Engineer: The target is a DUF3024 family protein from Actinomycetota: MQVERRIDLDNLDLDQAALLVDQRRRRWSAAGITVARITWMDAHDGWPRPLYENRRLVRRPMSLGLELDGTGGSAWIVLYAGGWADVDLMVGDADPVAEYVEPATVAEFGPLLDRVSDRL

The starting binder is this nanobody, numbered sequentially along the chain: QVQLQESGGGLVQPGGSLRLSCAASGFTIDDYFMSWVRQAPGEGREWVSSISAYSGKTFYAKSVKGRFTIARDNVKNTLYLLMDSLKSDDTAVYYCAKSDPFKPSEFDSWGQGTQVTVSS

Predicted structure:
Amino acid sequence: MQVERRIDLDNLDLDQAALLVDQRRRRWSAAGITVARITWMDAHDGWPRPLYENRRLVRRPMSLGLELDGTGGSAWIVLYAGGWADVDLMVGDADPVAEYVEPATVAEFGPLLDRVSDRL
Amino acid sequence: QVQLQESGGGLVQPGGSLRLSCAASGFTIDDYFMSWVRQAPGEGREWVSSISAYSGKTFYAKSVKGRFTIARDNVKNTLYLLMDSLKSDDTAVYYCAKSDPFKPSEFDSWGQGTQVTVSS
Repeated sequence: MQVERRIDLDNLDLDQAALLVDQRRRRWSAAGITVARITWMDAHDGWPRPLYENRRLVRRPMSLGLELDGTGGSAWIVLYAGGWADVDLMVGDADPVAEYVEPATVAEFGPLLDRVSDRL
Repeated sequence: QVQLQESGGGLVQPGGSLRLSCAASGFTIDDYFMSWVRQAPGEGREWVSSISAYSGKTFYAKSVKGRFTIARDNVKNTLYLLMDSLKSDDTAVYYCAKSDPFKPSEFDSWGQGTQVTVSS
């Protein structure tokens, strides 16, 4: 069964999602976890869409990308404005692991960040 | 056009060493997640090692940790795999692979591979 989904750029406020990341920086740093990169994709760009590290260069954010580097591994999270996220993990000596999640609200991104970072 | 060219494979005795190279063109290697993957005859592909975009954090499969070293040379735009203490189980075709910097488990480009044979 195939489901076609349209991207609702107004579903999740990615600027609010970035605040949830900022709220965690101090706790993560105390646990040996650094935010190595934050990136944005702009819905106004055509494919392939570049990644911007400077939010001010992005007019209509369609994704927020995050790299977390911890002592036990690293994680990469891409949250899309449409209401889904891709999570990739490299923990220990194991193969990369990918996970797909659908946070219904920006607030649900917080527990996702906590669950991912707990594994680092 | 994205291209990856592996070289440096060959026949080697157990305990020996090899250096594999992967010359990249059409993209800047440190902007992407880069991996080595190998495939022995009649087997599925096995992830070997990766290096993350920008920060250059390295990751190794349990089977090669301590024996193999992944490295990149951003001036030459080339990925390396330095293989020491080779065993017969390391016999395989070795591929370098490119991934989106935030999706290490999703390879978008592969090289043609280079054969490594460790004969006892």

Analyst: All structures and effects on binding here are computed, and none is measured.

Engineer: How does the nanobody fare with K57Y in CDR2 and F102L in CDR3?

Analyst: It scores far below the start and has no reliable pose. Binder Lys57 originally hydrogen-bonds to target Ser74 and the backbone of Gly70 and Gly73, while binder Phe102 covers a target patch including Leu51, Trp76 and Val78. Tyrosine may disrupt those bonds and leucine may underfill the patch, but their effects can't be separated. The start remains the working design.

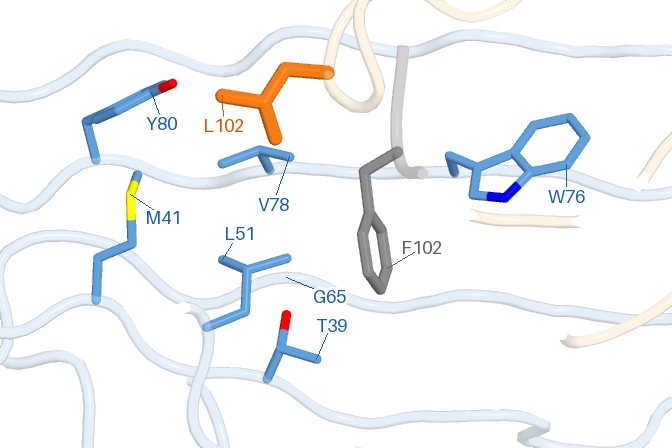
F102L is shown near target Leu51, Trp76 and Val78, with the old side chain gray, the new one orange and target residues blue. Here and below, any dashes link polar atoms that lie close in one sampled model; the text counts only contacts that most of the models share.

Engineer: What about F33L alone, in CDR1?

Analyst: The calculation strongly disfavors it. Binder Phe33 rests against target Trp76 and Met90, and with leucine there the nanobody can't be placed with confidence. Leucine is still hydrophobic, so the ring's size and flat face probably matter.

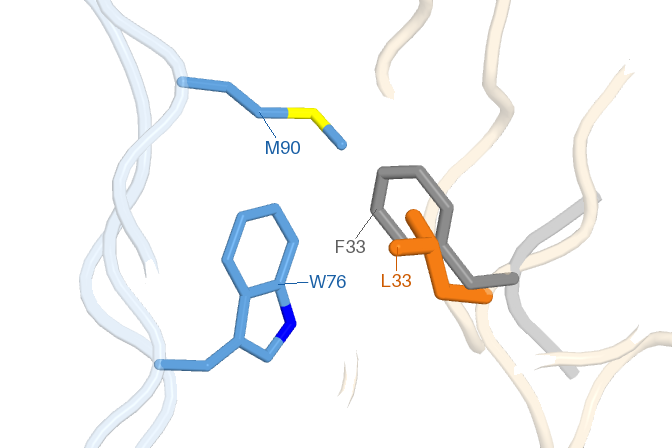
F33L is shown beside target Trp76 and Met90.

Engineer: And S50I and Y54Q in CDR2, together with F102Y?

Analyst: That scores far below the working design, with no dependable pose. Beforehand, binder Ser50 only grazes target Met90, and binder Tyr54 lies against target Arg37 and hydrogen-bonds to it. The replacements add bulk at 50, remove a ring at 54 and bring a hydroxyl to the largely nonpolar patch around 102. Any of these could be responsible.

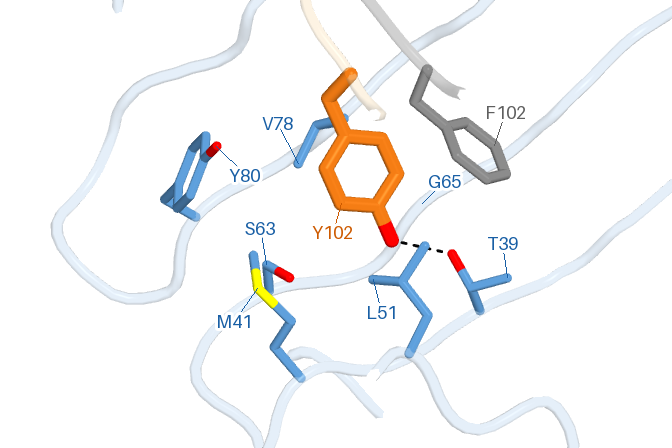
F102Y appears among target Thr39, Leu51, Val78 and Tyr80.

Engineer: What happens with P101A and S105R in CDR3?

Analyst: The pair is disfavored. Binder Ser105 hydrogen-bonds to target Asp88 through both backbone and side chain. Arginine loses both bonds despite its complementary charge, keeping only contact with target Pro96. Binder position 101 is peripheral with either residue, so the lost bonds are a plausible cause, though removing proline may also loosen the loop.

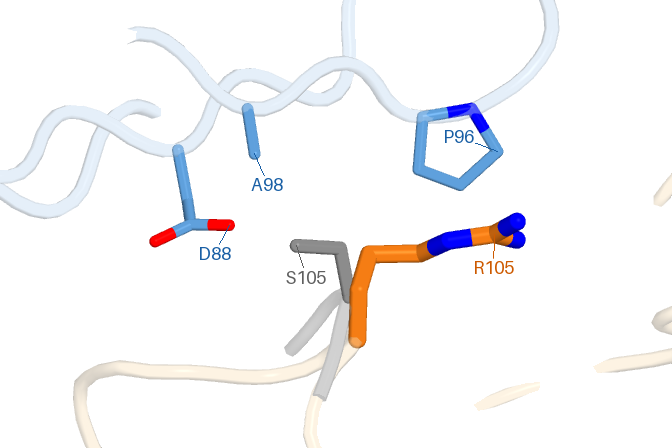
S105R is drawn with target Asp88, Pro96 and Ala98.

Engineer: Suppose the replacements are F33I and S105I.

Analyst: Then the design scores far lower, and its placement is uncertain. Isoleucine offers neither the ring that meets target Trp76 and Met90 nor the hydroxyl that bonds to target Asp88, so both losses may contribute.

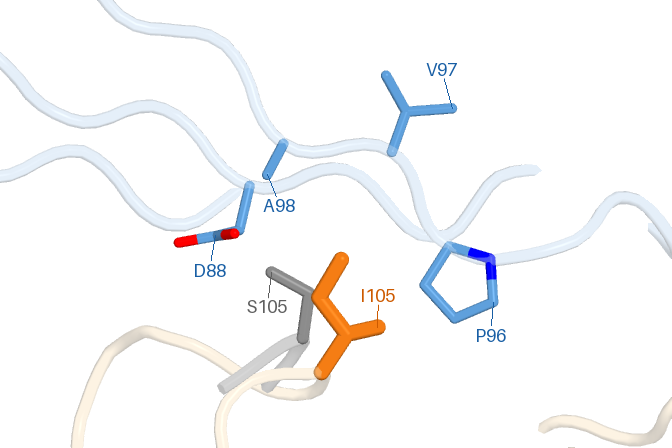
S105I is shown near target Asp88, Pro96 and Val97.

Engineer: How does P104Y in CDR3 do by itself?

Analyst: It is heavily disfavored. Binder Pro104 nestles against target Trp76 and Asp88, and the tyrosine version yields no trustworthy pose. Proline is compact and restricts the backbone, so a large ring may crowd the site or change the loop's shape.

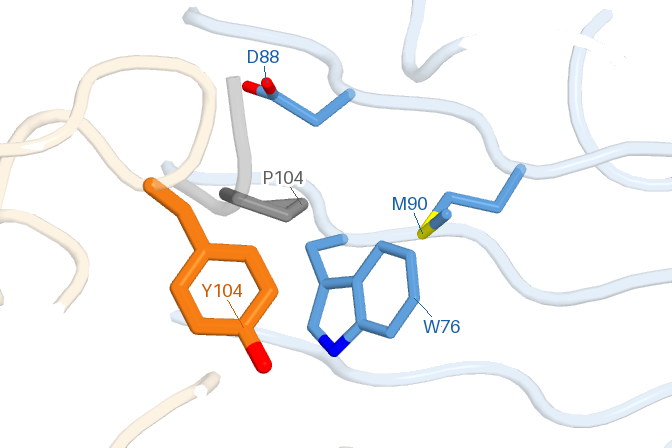
P104Y is laid onto the earlier design's pose, beside target Trp76, Asp88 and Met90.

Engineer: And S105T?

Analyst: It scores about level with the working design and isn't carried forward. Threonine keeps a side-chain hydrogen bond to target Asp88 and contact with target Pro96. The backbone bond goes, as does contact between binder Trp47 and target Met90. A small hydroxyl-bearing residue seems sufficient here.

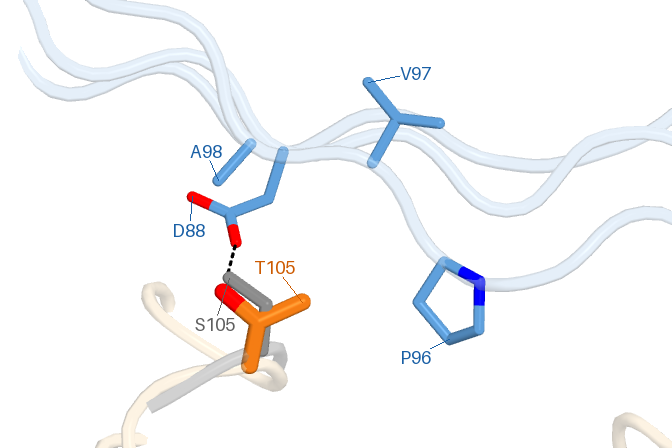
S105T appears with target Asp88, Pro96 and Ala98.

Engineer: What if S105T comes with P101G and F102E?

Analyst: That combination falls far below the working design, with no credible pose. S105T was neutral alone, which points toward the other replacements. Glutamate puts a negative charge where binder Phe102 meets hydrophobic target residues and the target's Glu67, and glycine may make CDR3 too flexible.

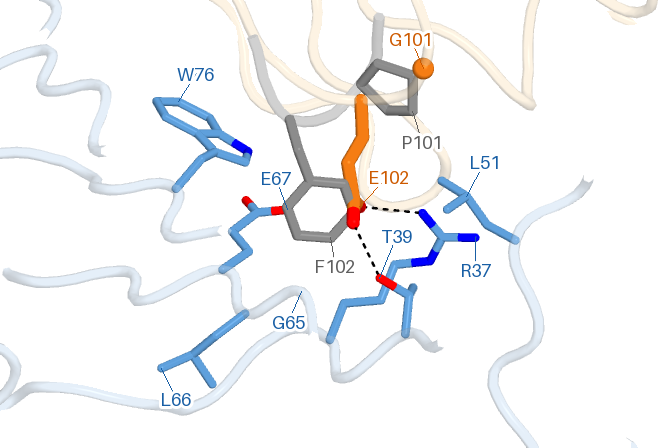
F102E and P101G are shown near target Leu51, Glu67 and Trp76.

Engineer: What does S55T do in CDR2?

Analyst: It is favored by the calculation and becomes the working design. Binder Ser55 only brushes target Glu67 and Asp69, whereas threonine hydrogen-bonds to that glutamate. Its extra methyl group may hold the hydroxyl in a suitable orientation.

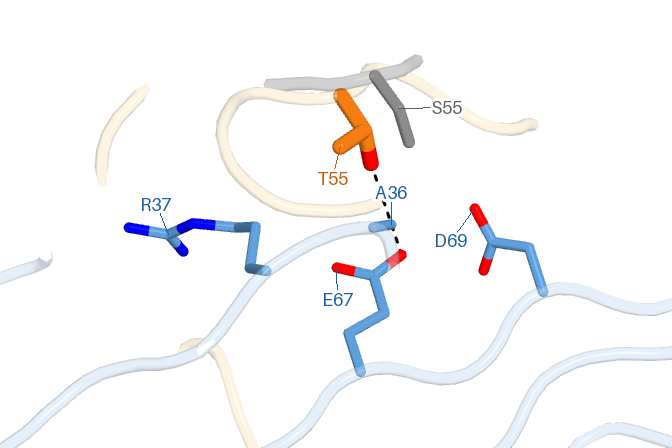
S55T is drawn beside target Arg37, Glu67 and Asp69.

Engineer: On that background, how about S52T and Y54R in CDR2, plus F102I?

Analyst: This design scores above the working design, and all three replacements carry forward. Binder Thr52 settles against target Trp76, which serine hardly reached. Binder Arg54 forms a salt bridge with target Glu53, though it sits near the like charge of target Arg37, where tyrosine used to pack. Binder Ile102 keeps most of the ring's contacts but loses target Thr39. Elsewhere, binder Pro101 gains contact with target Arg37 and Leu51, and binder Thr55 loses its hydrogen bond. No single replacement can take the credit.

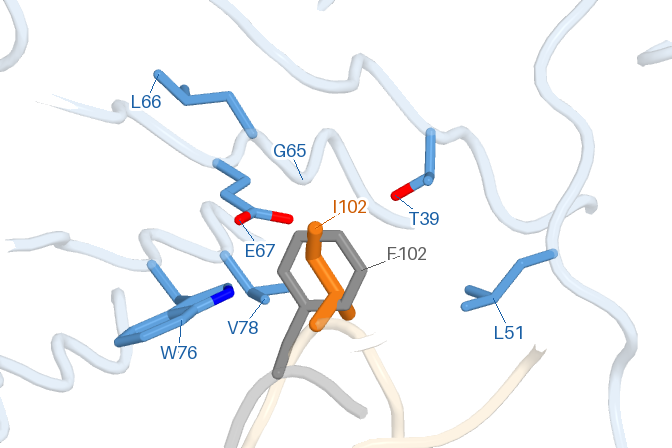
F102I is shown among target Thr39, Leu51, Trp76 and Val78.

Engineer: What comes of T52S with D100N and P104Y in CDR3?

Analyst: The calculation strongly disfavors them and gives no reliable pose. Binder Thr52 and Pro104 both lean on target Trp76 in the working design, while binder Asp100 scarcely reaches target Leu51. P104Y is the leading suspect, given its earlier result alone, but the others may contribute.

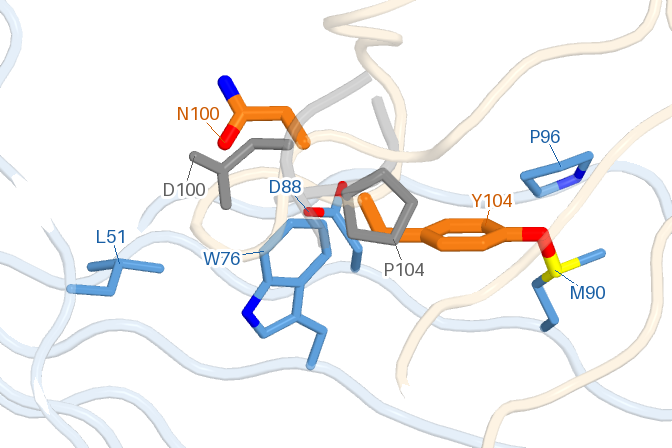
P104Y and D100N appear near target Leu51, Trp76 and Asp88.

Engineer: And S50P with K103I in CDR3?

Analyst: They score far below the working design. Binder Lys103 makes a salt bridge with target Asp86 and a hydrogen bond to target Tyr80. Isoleucine still touches target Val78 and Asp86 but makes neither bond. Binder Pro50 gains contact with target Met90 and Pro96, while binder Arg54 loses its salt bridge and binder Lys57 trades its bonds to the target backbone for a salt bridge with target Asp69. The new contacts apparently don't compensate.

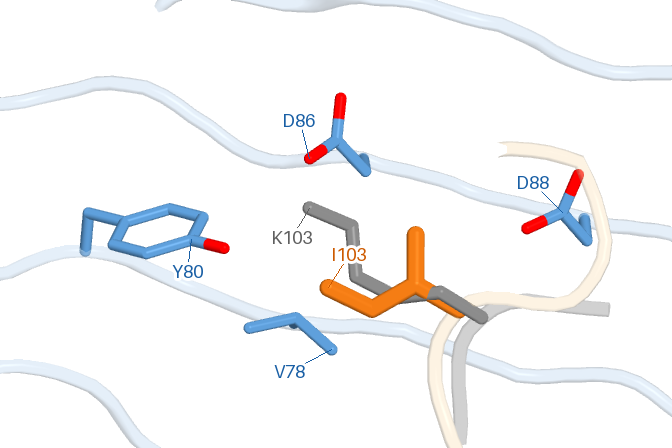
K103I is drawn with target Val78, Tyr80 and Asp86.

Engineer: How does K57R compare?

Analyst: It comes out essentially even, so lysine stays. Arginine preserves the hydrogen bonds to target Gly70, Gly73 and Ser74, and adds packing and a salt bridge with target Asp69. The contacts don't explain why those additions bring no gain.

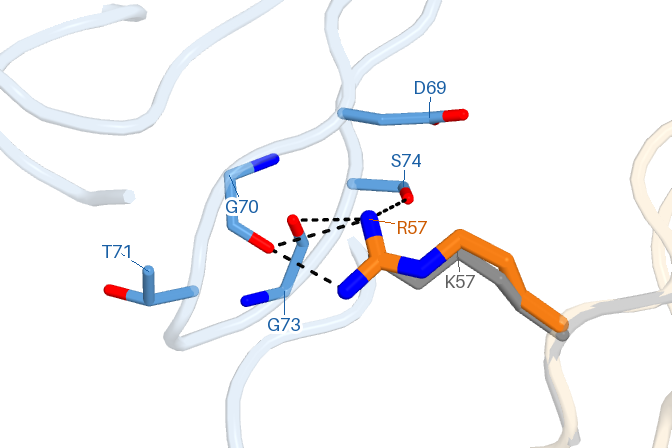
K57R is shown beside target Asp69, Gly70, Gly73 and Ser74.

Engineer: What about K103L on its own?

Analyst: It is sharply disfavored. Leucine lies against target Val78, Asp86 and Asp88, but lysine's salt bridge to target Asp86 and hydrogen bond to target Tyr80 vanish. Binder Arg54 and Pro101 lose contacts too. This isolates position 103 and suggests that its acidic surroundings call for a positive charge.

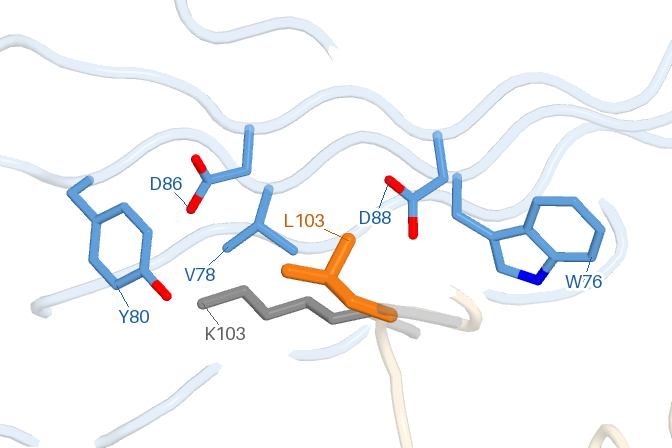
K103L appears among target Val78, Tyr80, Asp86 and Asp88.

Engineer: Take F33R, K103D and P104R together.

Analyst: The result is far below the working design, and the pose is unresolved. Aspartate at 103 would probably repel target Asp86, while the arginines put long, charged side chains where binder Phe33 and Pro104 fit against target Trp76. Their individual shares are unknown.

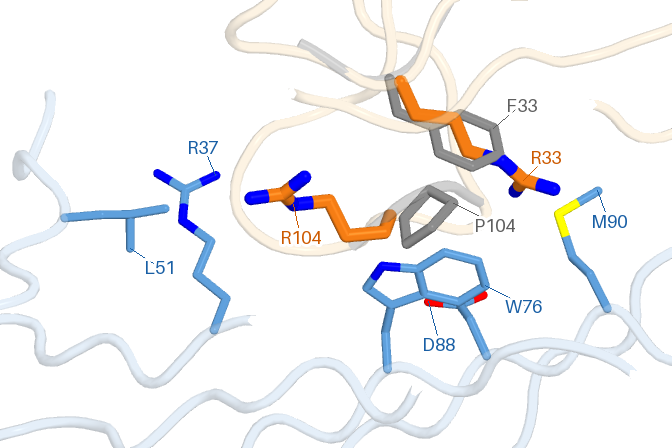
P104R and F33R are laid onto the earlier design's pose, near target Trp76, Asp88 and Met90.

Engineer: What do I102F and F107Y do in CDR3?

Analyst: The calculation favors the pair, which gives the new working design. The restored binder Phe102 keeps isoleucine's contacts and also reaches target Arg37 and Thr39. Nearby contacts adjust: binder Arg54 now lies against target Arg37, and framework Trp47 on the binder exchanges target Pro96 for Ala94 and Asp95. Binder position 107 has no persistent target contact with either residue. Fuller packing at 102 is the likelier explanation, though an indirect effect of tyrosine remains possible.

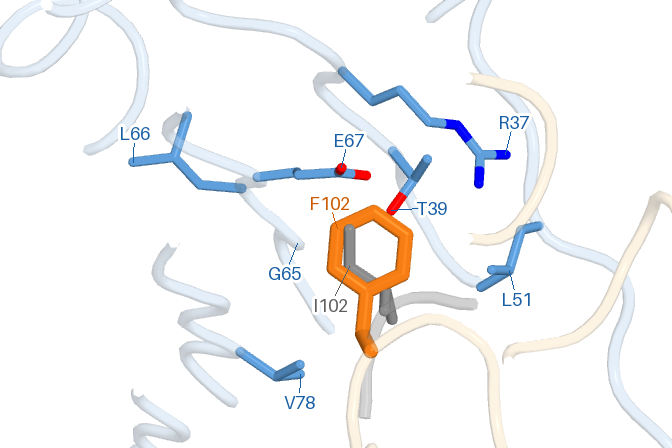
I102F is shown among target Arg37, Thr39, Leu51 and Val78.

Engineer: How about P104K and S105N?

Analyst: That design scores much lower, and the nanobody shifts on the target. Binder Lys104 makes a salt bridge with target Asp88 and touches target Asp86, but gives up proline's contacts with target Trp76 and Pro96. Binder Asn105 loses serine's bonds to target Asp88 and finds no stable partner. Binder Phe59 also leaves target Trp76. A new salt bridge seems a poor exchange for the loop's original fit.

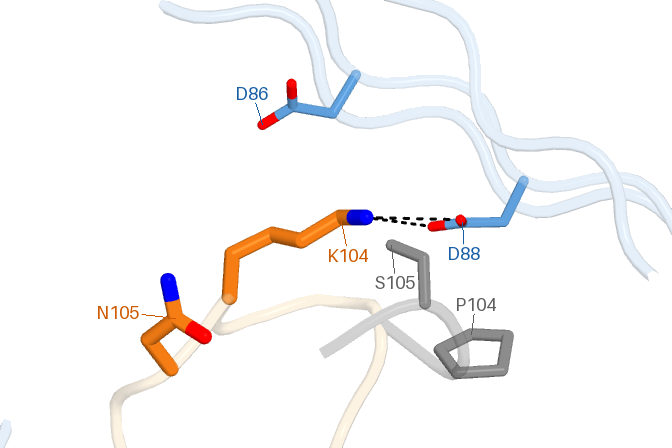
P104K and S105N are shown near target Asp86 and Asp88, with the old binder laid onto the new pose.

Engineer: And A53D and F59L in CDR2, with P104R?

Analyst: They are strongly disfavored, and no convincing pose emerges. Binder Ala53 sits at the fringe of target Arg37 and Glu67, so aspartate would face mixed charges. Binder Phe59 covers target Ser74, Trp76 and Met90. Replacing both it and binder Pro104 may undo the packing around that tryptophan, though no cause is isolated.

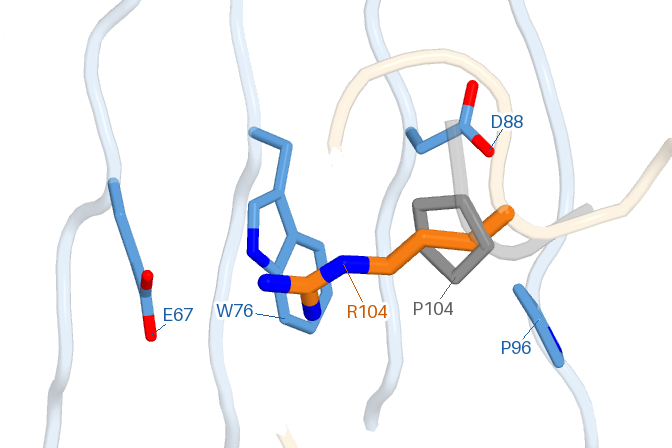
P104R is laid onto the earlier design's pose, beside target Trp76, Asp88 and Pro96.

Engineer: What is the outcome for R54E with F102N?

Analyst: It scores far below the working design. Binder Glu54 turns the like-charge pairing with target Arg37 into a salt bridge, but now sits near negative target Glu53. Binder Asn102 hydrogen-bonds to target Thr39 and touches Val78, abandoning the rest of the ring's patch. Binder Thr52 and Thr55 lose their contacts as well. The lost hydrophobic packing probably matters, but the replacements aren't tested separately.

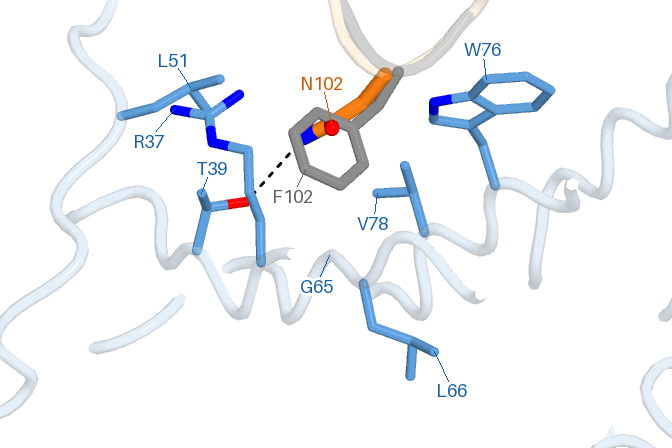
F102N is drawn with target Thr39, Leu51, Trp76 and Val78.

Engineer: Which design is best overall?

Analyst: The one carrying S52T, Y54R, S55T and F107Y, with phenylalanine back at 102. It scores far above the start, and its interface is predicted with confidence. Its sequence is: QVQLQESGGGLVQPGGSLRLSCAASGFTIDDYFMSWVRQAPGEGREWVSSITARTGKTFYAKSVKGRFTIARDNVKNTLYLLMDSLKSDDTAVYYCAKSDPFKPSEYDSWGQGTQVTVSS

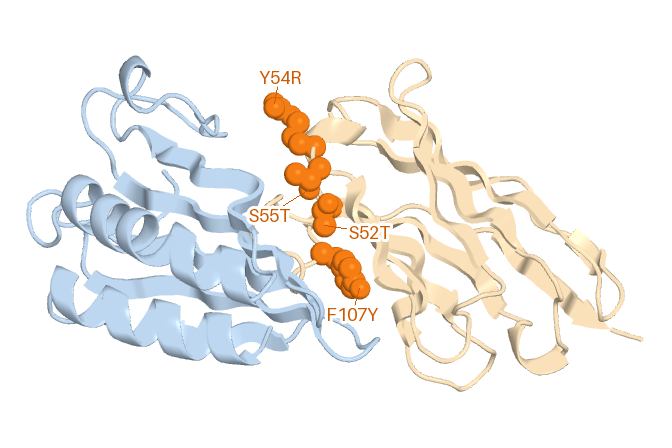
The whole final complex is shown with the target pale blue, the binder pale orange and the side chains that differ from the start as orange spheres.

Engineer: So what does this target want from a binder?

Analyst: The predictions favor hydrophobic packing around target Trp76. Binder Phe33 and Phe59 cover it and target Met90, with binder Trp47 alongside, and binder Phe102 spreads across the patch containing target Leu51 and Val78. Isoleucine can serve at 102 in at least one combination, whereas leucine is a poor substitute at 33.

In CDR3, the calculation prefers a positive Lys103 facing target Asp86, a compact Pro104, and serine or threonine at 105 to bond with target Asp88. In CDR2, it favors Thr55 beside target Glu67 and accepts lysine or arginine at 57 to reach target Gly70 and Ser74. Binder Thr52, Arg54 and Tyr107 are supported only as parts of combinations. The binder's framework Lys65 pairs with target Asp93, but its importance is untested.

The predictions argue against hydrophobic replacements at binder position 103, bulky ones at 104, and designs that lose the hydroxyl at 105 or put a polar residue at 102. They also discourage gaining a salt bridge at the expense of the packing around target Trp76.